Notes on a designed minibinder for a DUF6978 family protein

Target, a DUF6978 family protein from Lactobacillaceae (possibly one domain of it): MEDLFLTQGQANRLTKTVKCFLKRYSAILRERSKGKMVVEDKDGRKFYIHYLFAAGNNHIQFMDAKTKLTLVRINLNDSFHKNADGSIITGNRVNVFSESEYYEKADGTTHTRAFPLPYSNIRNSDDFIEALHDLLDYTEVRQQDKLNLTIETDLFK
Starting binder, a 65-residue minibinder: MTLTDDQADWALWELNDEEMYYLEKIDELEYLAGGEGVEFYKKVKKEVIKFFKELKKFVKKLRKN

Predicted complex (target, then binder):
Amino acid sequence: MEDLFLTQGQANRLTKTVKCFLKRYSAILRERSKGKMVVEDKDGRKFYIHYLFAAGNNHIQFMDAKTKLTLVRINLNDSFHKNADGSIITGNRVNVFSESEYYEKADGTTHTRAFPLPYSNIRNSDDFIEALHDLLDYTEVRQQDKLNLTIETDLFK
Amino acid sequence: MTLTDDQADWALWELNDEEMYYLEKIDELEYLAGGEGVEFYKKVKKEVIKFFKELKKFVKKLRKN
């Protein structure tokens, strides 16, 4: 099994370092819309924010671009997740980077642990836009006004 | 055929996302089956991880150096 390229301390620091959008992002979200946005910290390290907007299956992921490891992921769905310690989390949840999960699961791929929502500042909500901003706050992303995502059905209201 | 770095990164993200989906489903099926079914679903999970590992390896091979 390959070594994990981030320690817990490194991942915790990367999660909380201040980041900025370097450009504006705008999109109209429809069922199953996907997107990728890039943020950068003061040292020039890049992070990707990937999302899926889908009824009953929203998710938003914050990933270190250098190592391709997930630092945090919000899931708004009714899925099932089992942690290495045997705990079961169903429904809306957050996955957080966990070095111990990687070595305890020892499956060569799993490196996050699930927690139910609410978690830290991340609310238990089915609102995709709220969850996105909660993730941005959690990961210390500034200049959130550079992000303008509009849900298509809201345009008819 | 070759992939740009951005194309490969996007493909790898989608494969990781699909892998997570199937692993969670397998864990759920294992939980619901219990008993004799547990070992079966553990084997299925290992094969799914192996399958996605090979797919990710293939995507990395398509990336132009």

The site on the target was mostly strand surface, rich in positive charge: Lys34, Lys36, Lys82, Arg73 and Arg93. Among these sat aromatic or partly aromatic side chains, including His50, His59, Phe80 and His81. A loop carrying Asp107 and Thr109 lay at one edge.

The binder met this surface almost entirely with helix 1. Its acids, such as Asp6, Asp9, Glu14, Asp17 and Glu24, faced the target's lysines and arginines, while its Trp10, Trp13 and Tyr31 supplied aromatic contact. From helix 2, Ile49 reached the target's Asp107 and Thr109.

Structures and binding effects alike were computed here, not measured. Each design was built from the running best and replaced it only when predicted to bind better.

1. This design had glutamate in place of Trp10 and asparagine in place of Ile49. Predicted affinity fell, and the starting binder remained the running best. Trp10 had covered the target's Lys34, Gly35, Lys36 and His50; Glu10 only grazed Lys36 and His50. Asn49 likewise kept just a light touch on the target's Asp107 and Thr109, where Ile49 had rested firmly. Both mutations probably cost nonpolar contact, though their shares cannot be separated.

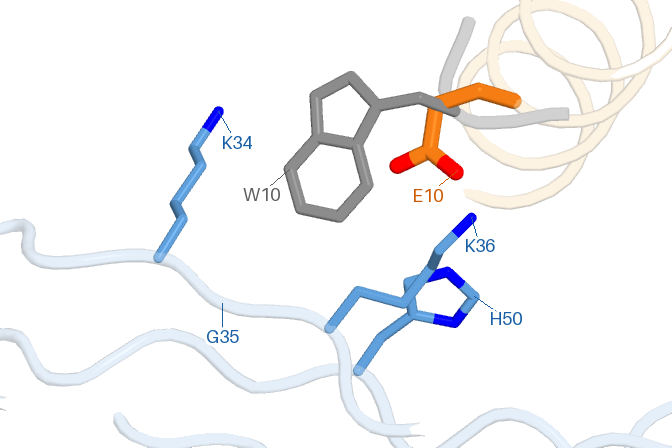
Glutamate (orange) in place of the binder's Trp10 (gray), with the target's Lys34, Gly35, Lys36 and His50 in blue. Here and below, any dashes link polar atoms that lie close in one sampled model; only those that persist from model to model count as bonds in the text.

2. The mutations were glutamine in place of Glu14 and phenylalanine in place of Leu23. The modelled interaction got weaker, so the running best stood. Glu14 had formed a salt bridge with the target's Lys34, which neutral Gln14 could not do. Phe23 gained contact with the target's Thr109, but the binder's Glu24 lost its hydrogen bond to the target's His81. The lost charge pairing at position 14 may have outweighed the added ring.

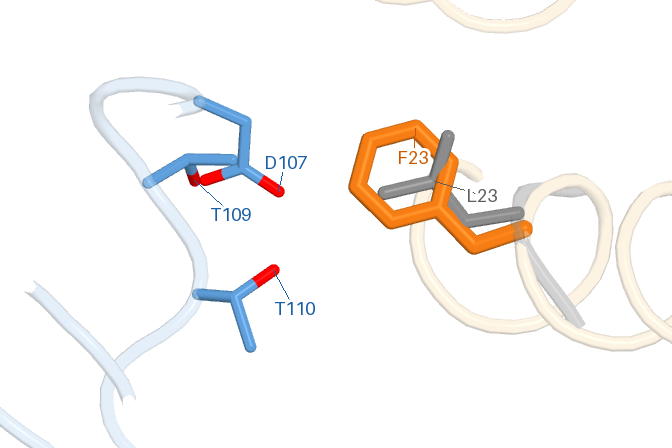
Phenylalanine in place of the binder's Leu23, near the target's Asp107, Thr109 and Thr110.

3. Phenylalanine in place of Leu23 appeared again, now with aspartate in place of Glu28. Together they were predicted to impair binding severely, and the design was dropped. In the running best, Leu23 only brushed the target's Thr109, and Glu28 lay against the target's Phe80. The model no longer placed the binder reliably, so there were no new contacts to interpret, and the old ones do not explain so large a fall.

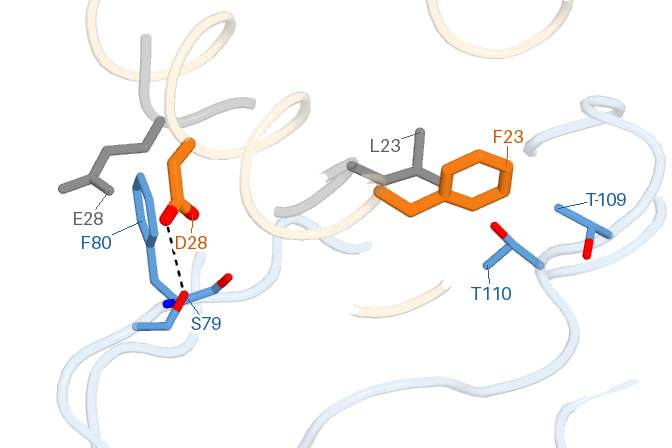
Phenylalanine in place of Leu23 and aspartate in place of Glu28 on the binder, with the target's Ser79, Phe80, Thr109 and Thr110.

4. Here arginine stood in place of Trp13 and asparagine in place of Asp27. Predicted affinity fell steeply; the running best was unchanged. Trp13 had rested on the target's His50 and His59, and Asp27 on its Phe80 and Lys82. No dependable pose emerged for the pair. Both mutations made the binder more positive opposite a positively charged surface, a likely handicap.

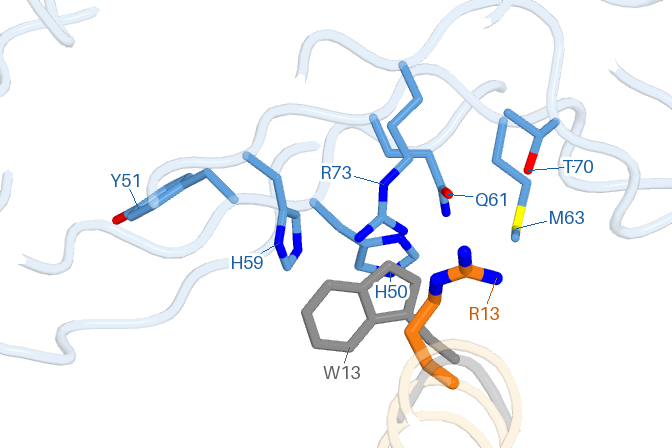
Arginine in place of the binder's Trp13, with the target's His50, Tyr51, His59, Gln61, Met63, Thr70 and Arg73.

5. Alanine in place of Glu24 was combined with glutamine in place of Asp27. The modelled interaction became far weaker, and the design was not kept. Glu24 had touched the target's Phe80, hydrogen-bonded to His81 and formed a salt bridge with Arg93; Asp27 sat beside Phe80 and Lys82. The binding pose became uncertain. Two negative charges had been removed near the target's basic residues, which probably hurt, but the design does not say which mattered more.

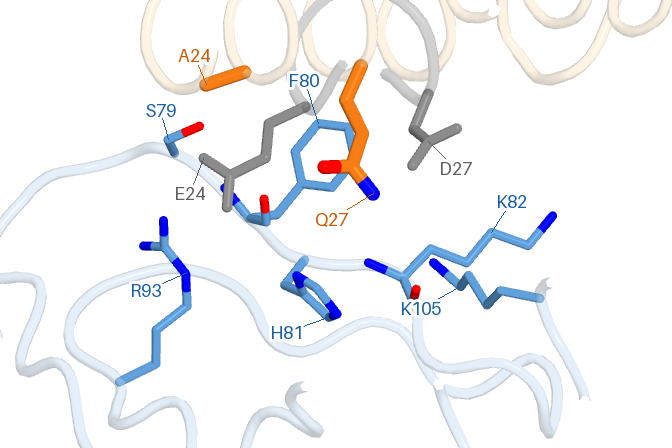
Alanine in place of Glu24 and glutamine in place of Asp27 on the binder, with the target's Ser79, Phe80, His81, Lys82, Arg93 and Lys105.

6. Two mutations came together: aspartate in place of Glu24 and tyrosine in place of Phe52. They were predicted to improve binding, and this design became the running best. Asp24 gave up the salt bridge with the target's Arg93 but kept the hydrogen bond to His81 and lay against both Phe80 and His81. The shorter acid may have suited this spot better. Position 52 had no steady target contact before or after, so its contribution, if any, is not visible.

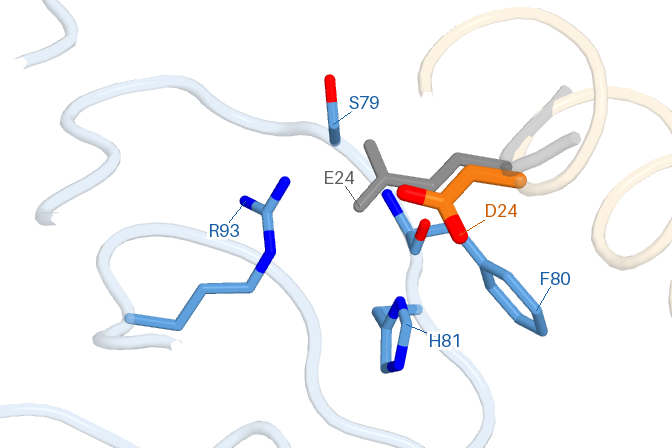
Aspartate in place of the binder's Glu24, with the target's Ser79, Phe80, His81 and Arg93.

7. This design carried arginine in place of Asp9, asparagine in place of Met20 and phenylalanine in place of Tyr31. Predicted affinity dropped sharply, leaving the running best in place. Asp9 had paired with the target's Lys68, Met20 had rested on Arg73, and Tyr31 had covered Phe80 and Ile88. The model lost confidence in how the binder sat. Arginine at position 9 would put like charge near the target's lysines, a plausible part of the problem.

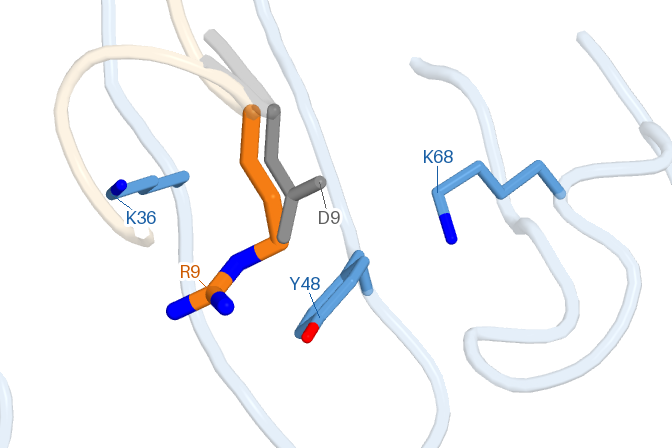
Arginine in place of the binder's Asp9, with the target's Lys36, Tyr48 and Lys68.

8. Asparagine in place of Asp6 joined lysine in place of Asp27. The pair was predicted to impair binding badly, and nothing was carried forward. Asp6 had made a salt bridge with the target's Lys36, and Asp27 had sat against Phe80 and Lys82. Again no trustworthy placement resulted. One acid was neutralized and another reversed in charge, both next to target lysines, so electrostatics probably worked against the design.

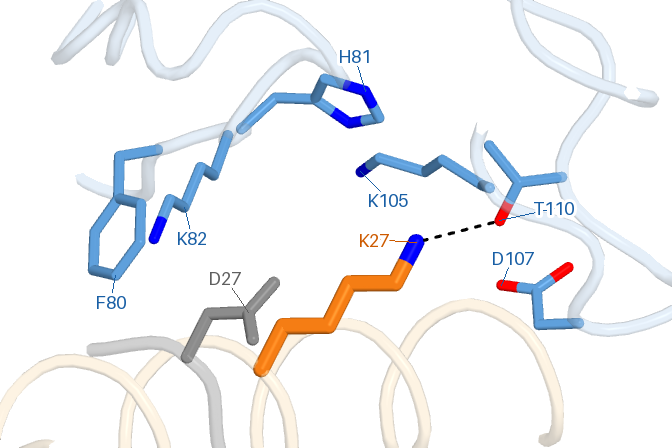
Lysine in place of the binder's Asp27, with the target's Phe80, His81, Lys82, Lys105, Asp107 and Thr110.

9. Phenylalanine in place of Trp13, asparagine in place of Asp17 and leucine in place of Glu19 were tried together. Predicted affinity was essentially unchanged, so the running best was kept. Phe13 touched the target's His50 and Gln61 instead of His50 and His59. Asn17 replaced a salt bridge to Arg73 with a hydrogen bond, and Leu19 exchanged a hydrogen bond to Thr109 for nonpolar contact. The binder's Ile49 lost its hold on Thr109. Gains and losses may simply have balanced.

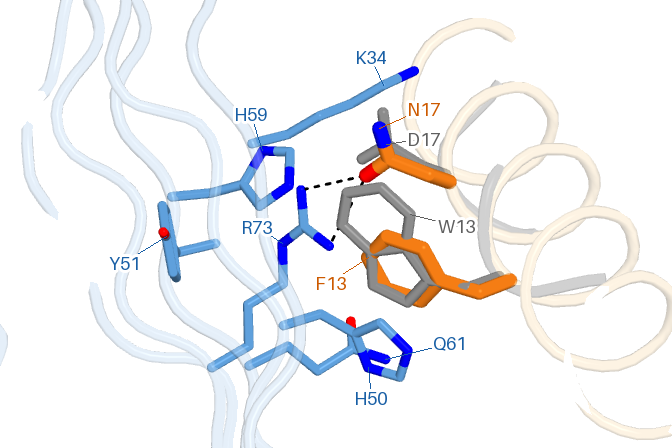
Phenylalanine in place of Trp13 and asparagine in place of Asp17 on the binder, with the target's Lys34, His50, Tyr51, His59, Gln61 and Arg73.

10. Next came glutamine in place of Asp9 and valine in place of Tyr31. The modelled interaction weakened greatly, and the design was set aside. Gln9 lost the salt bridge with the target's Lys68 and lay against Tyr48 instead. Val31 still met the target's Phe80 but no longer Ile88. Losing both a charge and an aromatic ring probably contributed, in unknown proportions.

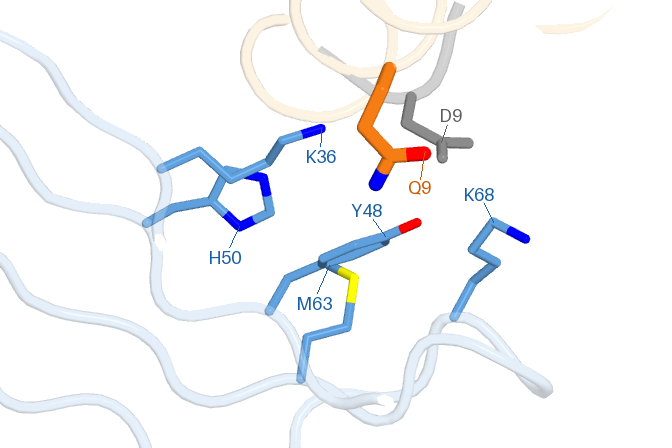
Glutamine in place of the binder's Asp9, with the target's Lys36, Tyr48, His50, Met63 and Lys68.

11. Threonine in place of Asp24 was paired with glutamate in place of Asp27. Predicted affinity fell by a large margin; the running best stayed. Asp24 had contacted the target's Phe80 and hydrogen-bonded to His81, while Asp27 had lain against Phe80 and Lys82. The new pose could not be trusted. Glu27 kept its negative charge, so the loss of the acid at position 24 is the likelier electrostatic cost.

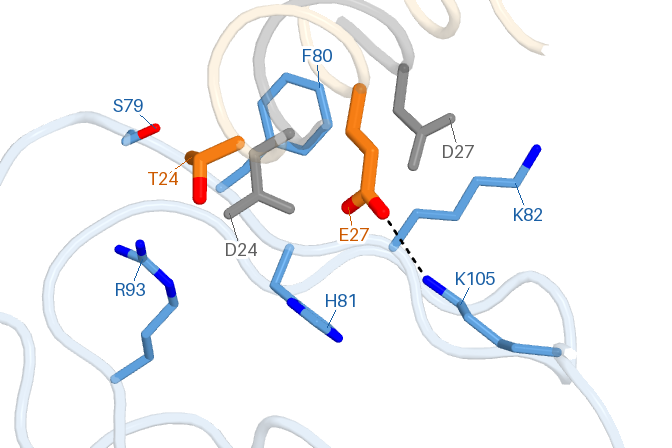
Threonine in place of Asp24 and glutamate in place of Asp27 on the binder, with the target's Ser79, Phe80, His81, Lys82, Arg93 and Lys105.

12. The mutations were methionine in place of Trp10, glutamine in place of Trp13 and tryptophan in place of Tyr31. Binding was predicted to improve, and the design became the running best. Met10 kept nonpolar contact with the target's Gly35 and Lys36. Gln13 lay against His50 and Met63 and hydrogen-bonded to Gln61. Trp31 still covered Phe80 and Ile88. Elsewhere, the binder's Asp9 moved from Lys68 towards Lys36, and Asp17 regained a hydrogen bond to His59. Gln13's added polar contact may have helped, but no single mutation can claim the gain.

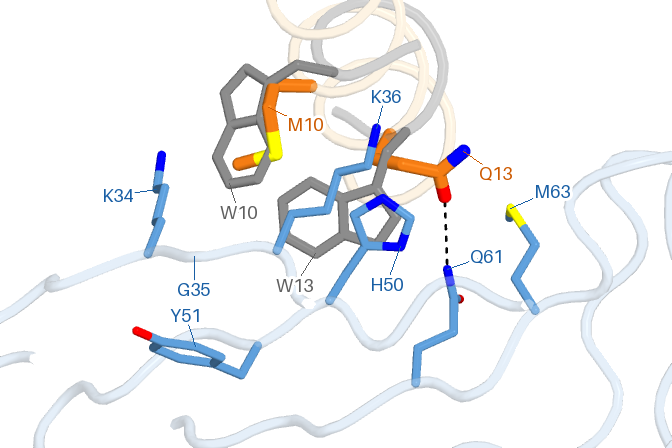
Methionine in place of Trp10 and glutamine in place of Trp13 on the binder, with the target's Lys34, Gly35, Lys36, His50, Tyr51, Gln61 and Met63.

13. Glutamine in place of Glu14 returned, this time with leucine in place of Asp27. The design was predicted to bind much more weakly and was discarded. Glu14 had held the target's Lys34 through a salt bridge, and Asp27 had sat by Phe80 and Lys82. The model offered no reliable interface. Both mutations removed negative charge facing target lysines, a probable cost.

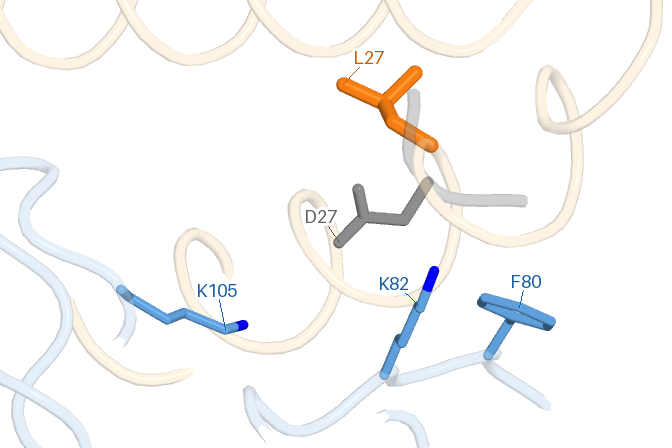
Leucine in place of the binder's Asp27, laid onto the earlier design's pose, with the target's Phe80, Lys82 and Lys105.

14. Phenylalanine in place of Asp6, arginine in place of Asp9 and glutamine in place of Met20 formed the next design. Predicted affinity collapsed, and the running best held. Asp6 and Asp9 had both made salt bridges with the target's Lys36, Asp9 also hydrogen-bonding to His50; Met20 had rested on Arg73. The predicted placement became unreliable. Losing both acids around Lys36 probably mattered, though the change at Met20 cannot be excluded.

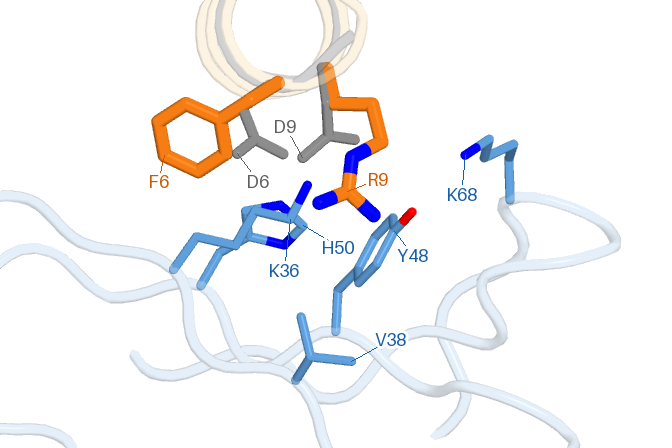
Phenylalanine in place of Asp6 and arginine in place of Asp9 on the binder, laid onto the earlier design's pose, with the target's Lys36, Val38, Tyr48, His50 and Lys68.

15. Glutamine in place of Glu19 was combined with aspartate in place of Glu28. The modelled interaction got far weaker, so neither was retained. Yet Gln19 gained a hydrogen bond to the target's Thr109, which Glu19 had only skimmed, and Asp28 still lay against Phe80. The contacts do not account for this result.

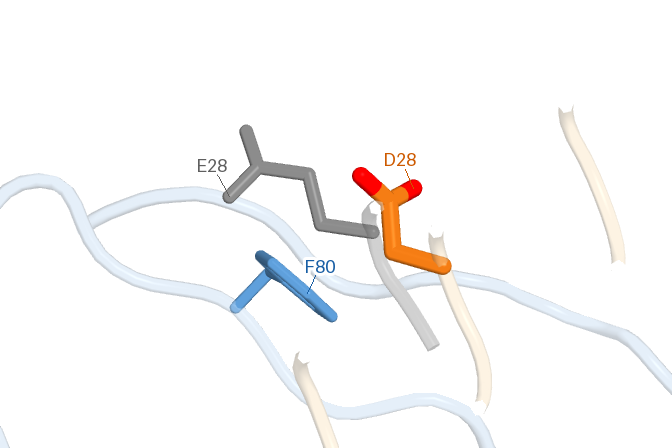
Aspartate in place of the binder's Glu28, with the target's Phe80.

16. This design had glutamate in place of Asp17, leucine in place of Asp24 and phenylalanine in place of Trp31. Together they were predicted to impair binding strongly, and the running best was unchanged. Asp17 had engaged the target's His59 and Arg73, Asp24 its Phe80 and His81, and Trp31 its Phe80 and Ile88. No confident arrangement replaced these contacts. Leucine cannot supply the negative charge of Asp24, one likely loss among three changes.

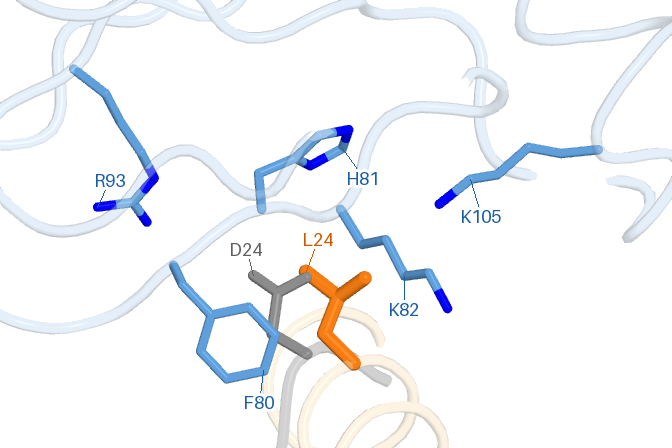
Leucine in place of the binder's Asp24, with the target's Phe80, His81, Lys82, Arg93 and Lys105.

The overall best was design 12, which also carried the mutations of design 6. Its predicted affinity was far above that of the starting binder.

Final binder: MTLTDDQADMALQELNDEEMYYLDKIDELEWLAGGEGVEFYKKVKKEVIKFYKELKKFVKKLRKN

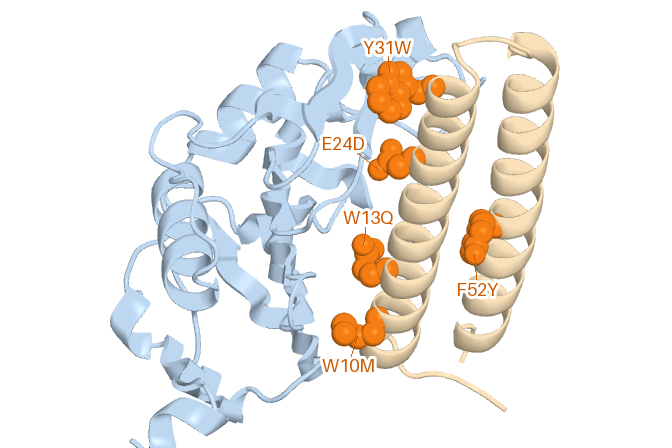
The whole final complex, with the target pale blue, the binder pale orange, and the side chains that differ from the start shown as orange spheres.

What does this target want from a binder? The predictions favor a helix that lines up acids against the target's basic surface. Asp6, Asp9 and Glu14 faced its Lys34 and Lys36, and every design that replaced one of them was predicted to be weaker, always alongside other mutations. Asp27, beside the target's Phe80 and Lys82, is best left alone: five different replacements accompanied large predicted losses, and since glutamate was among them, charge may not be the whole story. At position 24, aspartate is favored near His81; alanine, threonine and leucine all appeared in much weaker designs.

Between the acids, the predictions favor nonpolar or aromatic contact. Position 31 suits a large aromatic side chain over the target's Phe80 and Ile88, with tryptophan in the best design. Position 10 suits methionine or tryptophan rather than glutamate. Met20, against Arg73, and Ile49, near Thr109, are sensible to keep, though neither was tested alone. Position 13 is more tolerant: glutamine and phenylalanine were both workable, while arginine came with a large loss. Position 17 accepted asparagine without a clear change. Glu28 should stay for now, for reasons the contacts do not reveal. Above all, avoid adding positive charge to the binder's face, where the target already has plenty.